User: A phenylalanine sits on one of this target's helices, among charged side chains. How can an antibody Fv make use of that site? The target is a nucleotidyltransferase from Bacillota, possibly just one domain.

Target: MSEAKLRQSVASLGRALGRLDEALREPDTNPLAIDGTIQRFEFAIELLWKTLKRVLEHEGIQTRTPREALREAYQAGW

Starting Fv: VH: EVQLVQSGAEVKKPGESLKISCKGSGYSFADYGISWVRQMPGKGLEWMGFIFLVLDETNYAPSFQGQVTISADKSISTAYLQWSSLKASDTAMYYCARDRFIGFVRALDSWGQGTLVTVSS VL: DIQMTQSPSSLSASVGDRVTITCRASQSIDDYLAWYQQKPGKAPKLLIYAASSLQSGVPSRFSGSGSGTDFTLTISSLQPEDFATYYCQQSFDESLTFGQGTKVEIK

The two are predicted to dock like this:
């Protein structure tokens, strides 16, 4: 994993969080909008764990699950 | 009701270009992904790639990278799959499917009816 | 890419039989596995997601089990409408991959 790819992953996470924030500011009277907001949340969590995995792999730590990735990041002092 | 409706069957010659479409309705189109899946005659399913509409990002299976272009127009809730120059080996059924998370696990939970593409001399 | 291998490639069974299809991943994929049914001339249909969770509207005779590398789809009592090809699919990786399919024929 190159440093450029890692920075791209962090940038994508930032954009995903921005899009989630946009959805959360919308009126919640529409069931389709609520379902869409849940999708943005689940995508943001996916990007978070994958970004953590890439950072940990850059530091030589292999991970395979979201829980394992979060645990390794905690143990590494993040 | 979630629906994905694909454009009609195509009969083409090698070297011709083609763009097929997939229109979503009954859900918030721009918040989901669209995957494209190829099925060659008598064969299994092959994931070609997807577009993640929240970020306008595409990802291709390695064997399809550079072979097709996946795109979308969110204003009309439509995704596209296109070839610049068709080959006879592109003869197949092409499905679009809604690519979503269900409890943090991806699945293709709603499928279009398929577009048959026939490429022959 | 993560390779998904199904067995058997095909099988024949009678109405009422218990049918088991297996899927093996080339590496651990936790529970990031889905099962699809495809009838001739039709689009695939999602049956099972997250290895064992039944999709809405799918009959309860279908069940999924497994985690890691070995997964099973079970049809507890085969019905005539279950004549189809079944595919597993991993979603652990960014690139999705399907198994090669298992054709179920009614005797």
């Amino acid at each position: 994993m190159s440093e450029a790819k890692l920075r791209q992953s962090v940038a994508s996470l930032g954009r995903a969080l921005g899009r989630l924030d946009e959805a959360l500011r919308e009126p919640d009277t529409n069931p389709l909008a609520i379902d869409g907001t849940i999708q943005r949340f689940e995508f943001a969590i996916e990007l978070l764990w994958k970004t953590l995995k890439r950072v940990l792999e850059h530091e030589g730590i292999q991970t395979r699950t979201p829980r394992e990735a979060l645990r390794e990041a905690y143990q590494a002092g993040w | 009701e979630v629906q994905l409706v694909q454009s009609g069957a195509e009969v083409k010659k090698p070297g011709e270009s083609l763009k097929i479409s997939c229109k979503g309705s009954g859900y918030s189109f721009a918040d989901y992904g669209i995957s494209w899946v190829r099925q060659m005659p008598g064969k299994g399913l092959e994931w070609m790639g997807f577009i993640f509409l929240v970020l306008d990002e595409t990802n291709y299976a390695p064997s399809f990278q550079g072979q097709v272009t996946i795109s979308a127009d969110k204003s009309i809730s439509t995704a596209y799959l296109q070839w610049s120059s068709l080959k006879a080996s592109d003869t197949a059924m092409y499905y679009c499917a809604r690519d979503r998370f269900i409890g943090f696990v991806r699945a293709l939970d709603s499928w279009g009816q398929g577009t048959l593409v026939t490429v022959s001399s | 890419d993560i390779q998904m291998t199904q067995s058997p490639s095909s099988l024949s069974a009678s109405v009422g039989d218990r049918v088991t299809i297996t899927c093996r991943a080339s590496q651990s994929i936790d529970d990031y596995l889905a099962w699809y049914q495809q009838k001739p001339g039709k689009a695939p249909k999602l049956l099972i997601y997250a290895a064992s969770s039944l999709q809405s509207g799918v009959p309860s005779r279908f069940s999924g089990s497994g985690s890691g590398t070995d997964f099973t789809l079970t049809i507890s009592s085969l019905q005539p409408e279950d004549f189809a090809t079944y595919y597993c699919q991993q979603s652990f990786d960014e690139s999705l991959t399907f198994g090669q399919g298992t054709k179920v024929e009614i005797k």

Model: That residue is F43, flanked by E42 and E46, with R15, R19 and R40 nearby. Target residues go unprefixed, H: and L: mark the heavy and light chains, and numbering is sequential along each. Every structure and binding outcome here is a model's prediction, not an observation. Each design is compared with the reference, the best so far, initially the starting Fv.

User: What does H:Y32K + H:L55P + H:R100D do? H:Y32 and H:R100 rest against Q39, and H:L55 against R15.

Model: It is a far poorer predicted binder, with no reliable pose. Proline may distort CDR-H2, and the charge reversal may upset CDR-H3, but the effects cannot be separated.

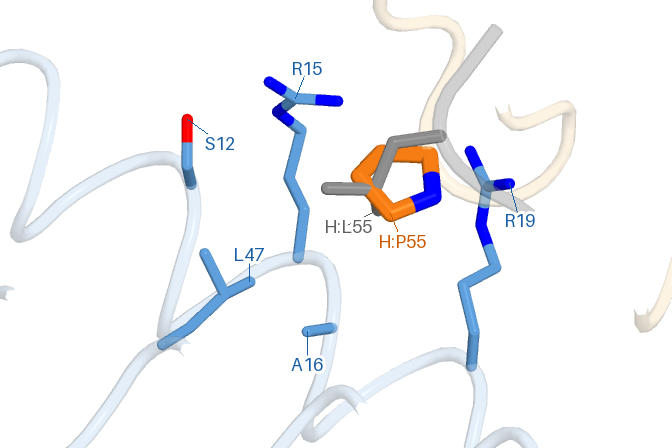
H:L55P laid onto the reference pose near R15 and R19, with the old side chain gray, the new one orange and target residues blue. The close-ups each come from a single predicted structure, whose polar contacts are dashed; some don't hold up in repeat predictions, and the text doesn't count them.

User: And H:S28W + L:D30T? H:S28 grazes L32 and G36, while L:D30 lies against T65.

Model: The pair is predicted to be tolerated, without gain. Tryptophan packs against L32 and A33, and threonine keeps the T65 contact. Both positions seem peripheral.

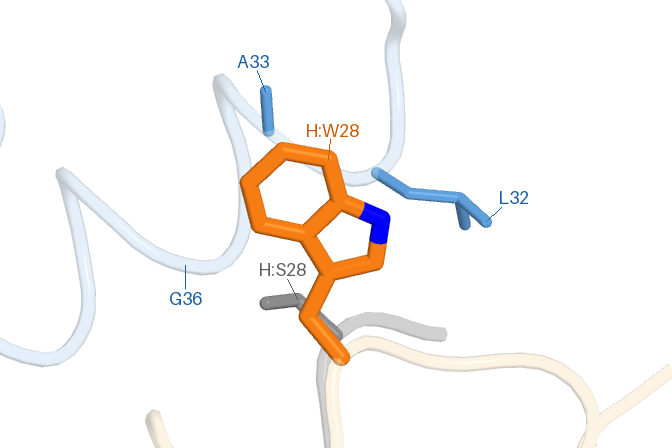
H:S28W beside L32, A33 and G36.

User: H:S28R + H:F104Y alters that serine again, plus a CDR-H3 residue that packs against F41, E42 and I45 and hydrogen-bonds to E42 through its backbone.

Model: This is predicted to be harmless, leaving the reference in place. Tyrosine only brushes E46, while arginine pairs with E26, though close to the like-charged R40. Gains and losses may cancel.

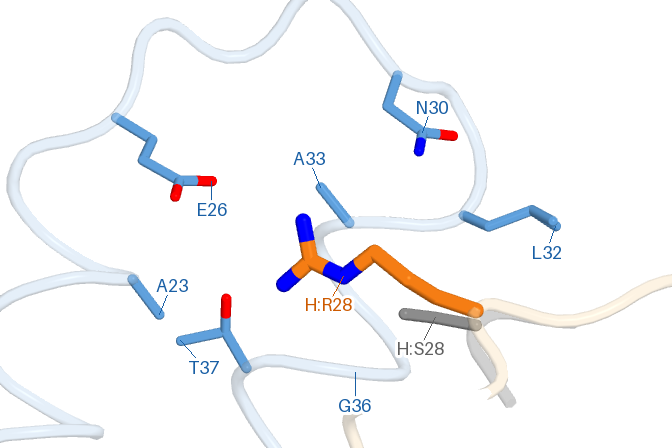
H:S28R near E26, L32 and A33.

User: What about H:Y27R + H:G33P + H:F104Q? Besides that phenylalanine, it replaces a tyrosine skimming L32 and a glycine with no steady contact.

Model: It is much less likely to bind, by the model, and its placement is uncertain. Glutamine probably covers F41 and I45 poorly, and proline could strain CDR-H1.

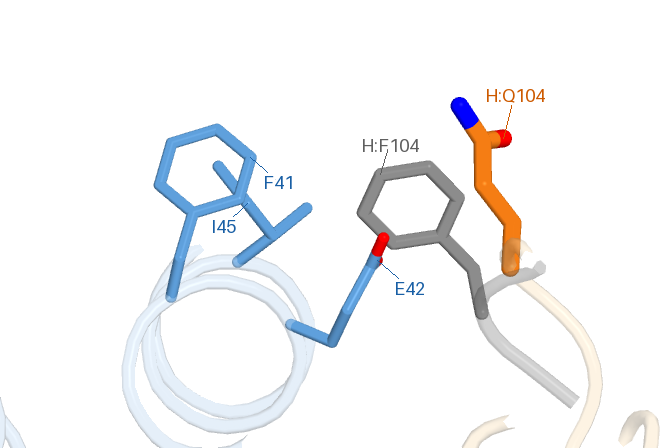
H:F104Q with F41, E42 and I45.

User: In H:E57V + H:F104R, the other residue replaced is a CDR-H2 glutamate that hydrogen-bonds to S12 and pairs with R15.

Model: These changes are expected to reduce affinity. No dependable pose emerges, but valine cannot form that salt bridge, and arginine may suit the nonpolar patch badly.

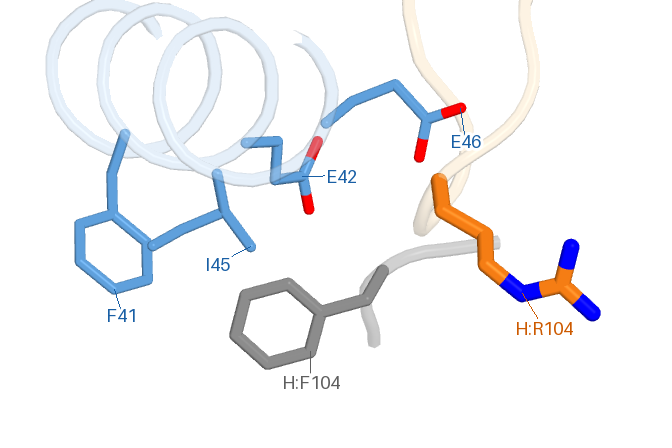
H:F104R with F41, E42, I45 and E46.

User: How about H:I102T + H:F104P + L:D93E? H:I102 only grazes E42, and L:D93 only grazes K50.

Model: The combination is predicted to be severely damaging, with no trustworthy pose. Proline lacks both an aromatic ring and a backbone NH, making it a plausible but unproven cause.

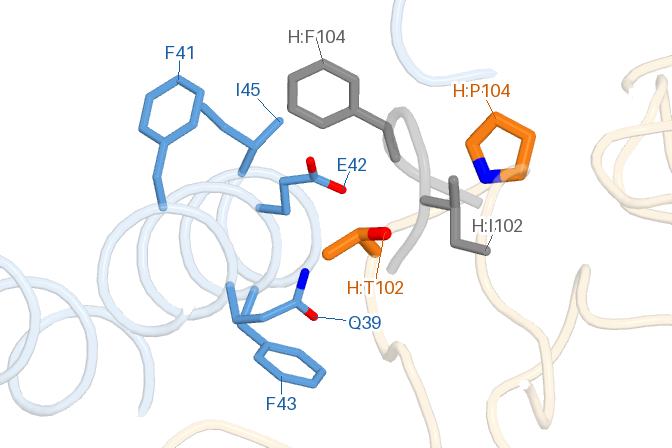
H:F104P + H:I102T laid onto the reference pose near F41, E42 and I45.

User: And H:D31E + H:F101V + L:D93E? H:D31 touches G36 and pairs with R40. H:F101 lies against E42, F43 and E46, its backbone bonded to Q39.

Model: This is a poorer predicted binder. Its contacts are unresolved, though valine is probably too small to span the surface that the ring covers.

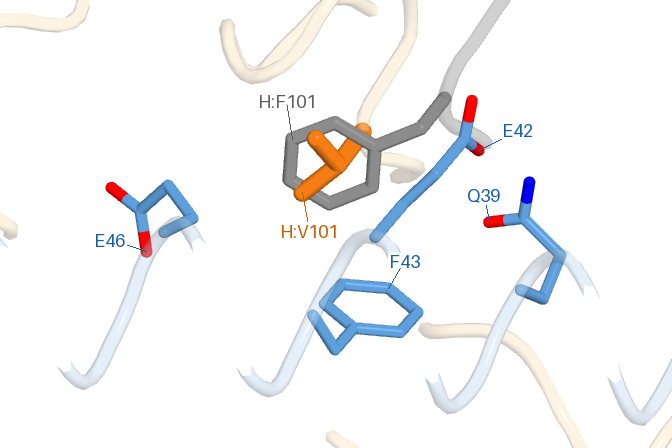
H:F101V near Q39, E42, F43 and E46.

User: H:D31E + H:L55M + H:R100N involves the residues touching R40, R15 and Q39, respectively. What happens?

Model: It is expected to reduce affinity sharply, and the model cannot settle on a pose. The longer glutamate might fit R40 less well, but any of these changes could be responsible.

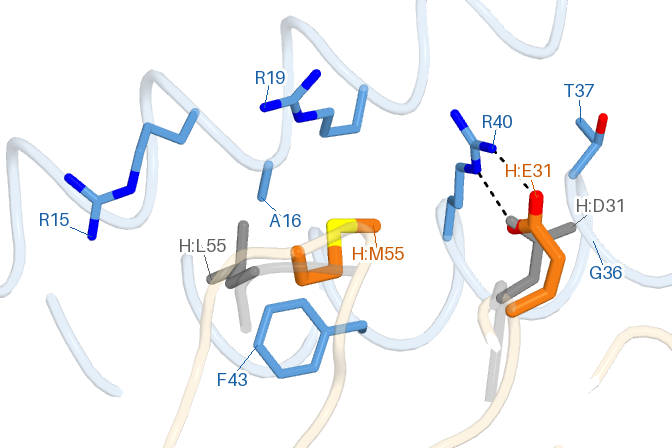
H:L55M + H:D31E near R15, R19 and R40.

User: What of H:D31H + H:L55D + H:E57T, at the positions facing R40, R15 and S12?

Model: It is predicted to be very harmful, with no clear placement. Losing the acids that pair with R40 and R15 is a likely reason, and the new aspartate apparently cannot compensate.

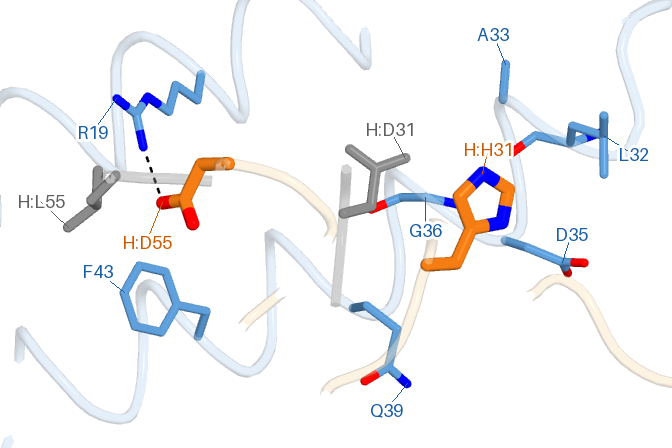
H:D31H + H:L55D near R19, G36 and F43.

User: Consider H:F101Y + H:I102L + L:E94W. The heavy-chain residues lie by E42, with H:F101 also on F43 and E46, and L:E94 forms a salt bridge with R54.

Model: This is a better predicted binder and becomes the reference. Tyrosine keeps the ring's contacts and adds a hydrogen bond to E46, while leucine still just grazes E42. Tryptophan trades the salt bridge for packing against F43, E46, L47 and K50. The extra buried surface plausibly outweighs that loss, and H:R100 leaving Q39, though no change is tested alone.

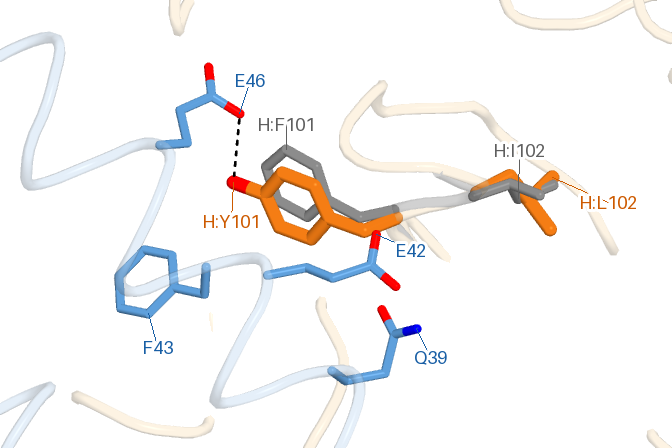
H:F101Y + H:I102L beside Q39, E42, F43 and E46.

User: What about H:Y32N + H:F52N, replacing rings that rest on Q39 and F43?

Model: The pair is predicted to be advantageous and is carried forward. H:N32 hardly reaches Q39, but H:N52 still meets F43. H:V54 now reaches F43 too, and H:R100 regains Q39 and pairs with D35. Smaller side chains may let their neighbors settle closer.

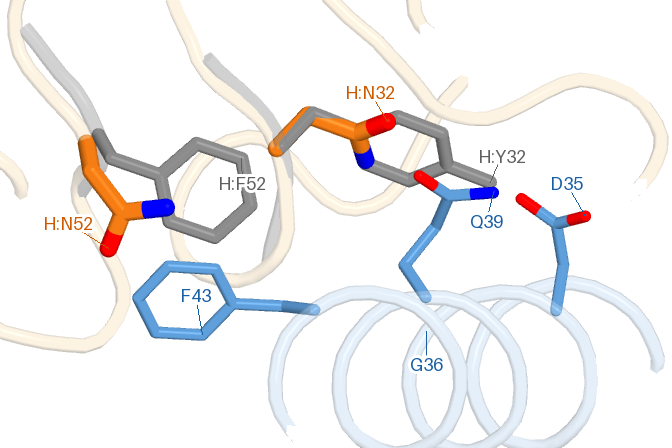
H:Y32N + H:F52N near D35, Q39 and F43.

User: And H:V54I + H:L55I + L:Y32R? H:V54 contacts R19, R40 and F43. H:L55 now contacts S12, R15, A16 and F43, and L:Y32 skims W49 and P66.

Model: These changes are expected to enhance affinity, so the reference takes them on. The isoleucines keep the same packing partners, although position 55 loses a backbone hydrogen bond to R15. L:R32 forms a salt bridge with E46, which may explain the gain, perhaps along with a snugger nonpolar fit.

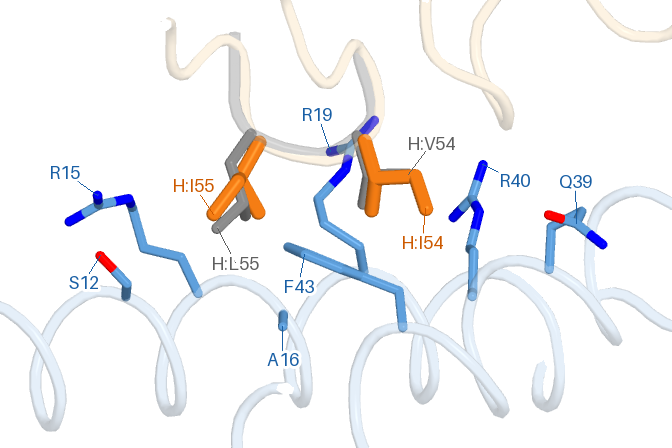
H:L55I + H:V54I against R15, R19, R40 and F43.

User: H:N52F + H:I54V + L:W94E restores starting residues at positions that all touch F43. How does it fare?

Model: It is less likely to bind, by the model. H:F52 keeps the F43 contact, but H:V54 loses it, and L:E94 gives up the tryptophan's packing to rejoin R54. This suggests that enclosing F43 is worth more than that salt bridge.

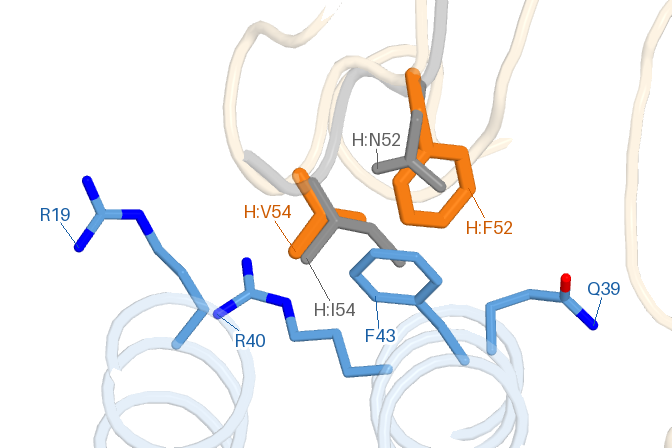
H:I54V + H:N52F near R19, R40 and F43.

User: What about H:L102V + L:D93Y, where the present residues just brush E42 and K50?

Model: It is predicted to be neutral, so the reference stands. The replacements make equally faint contact, so their identity probably matters little.

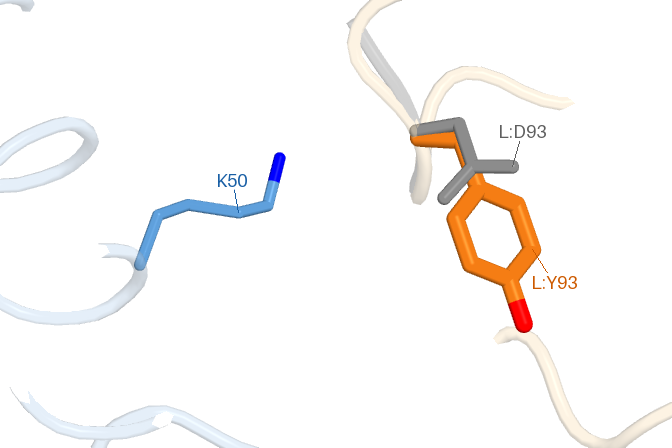
L:D93Y beside K50.

User: And H:D31M + H:N52Y + L:D30E? Those residues currently meet G36 and R40, F43, and T65, respectively.

Model: This is a much poorer predicted binder. Methionine touches G36 and R40 but cannot form the salt bridge. Tyrosine meets F43 and bonds to the Q39 backbone, yet H:I54 loses F43, and L:E30 only skims the loop around T65. Lost charge pairing and crowding near F43 could both contribute.

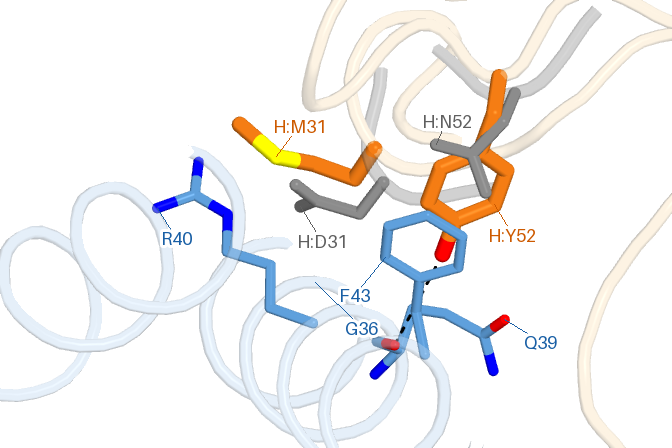
H:D31M + H:N52Y near G36, Q39, R40 and F43.

User: Which design comes out best overall?

Model: The one carrying H:Y32N + H:F52N + H:V54I + H:L55I + H:F101Y + H:I102L + L:Y32R + L:E94W. It is a far better predicted binder than the start, with a moderately confident interface.

Final Fv: VH: EVQLVQSGAEVKKPGESLKISCKGSGYSFADNGISWVRQMPGKGLEWMGFINLIIDETNYAPSFQGQVTISADKSISTAYLQWSSLKASDTAMYYCARDRYLGFVRALDSWGQGTLVTVSS VL: DIQMTQSPSSLSASVGDRVTITCRASQSIDDRLAWYQQKPGKAPKLLIYAASSLQSGVPSRFSGSGSGTDFTLTISSLQPEDFATYYCQQSFDWSLTFGQGTKVEIK

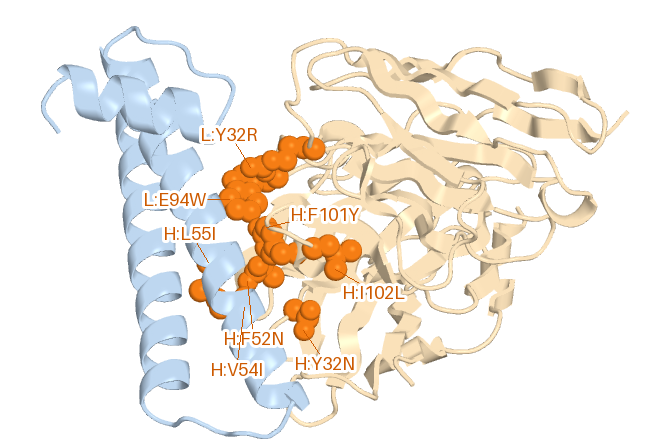
The final complex, with the target pale blue, the binder pale orange and side chains that differ from the start as orange spheres.

User: So what does this target want from a binder?

Model: The predictions favor surrounding F43 with aromatics at H:101 and L:94 and branched nonpolar side chains at H:54 and H:55, alongside small polar residues at H:32 and H:52. H:104 does best with an aromatic, phenylalanine being the one that covers F41 and I45. Around this core they favor complementary charges: H:D31 for R40, H:E57 for R15, H:R100 for D35 and L:R32 for E46. H:28, H:102 and L:93 look more permissive.

The predictions argue against prolines in the heavy-chain loops, removing those acids or the arginine at H:100, and replacing the CDR-H3 rings with nonaromatic residues. Because the changes come in groups, each single-position preference remains an inference.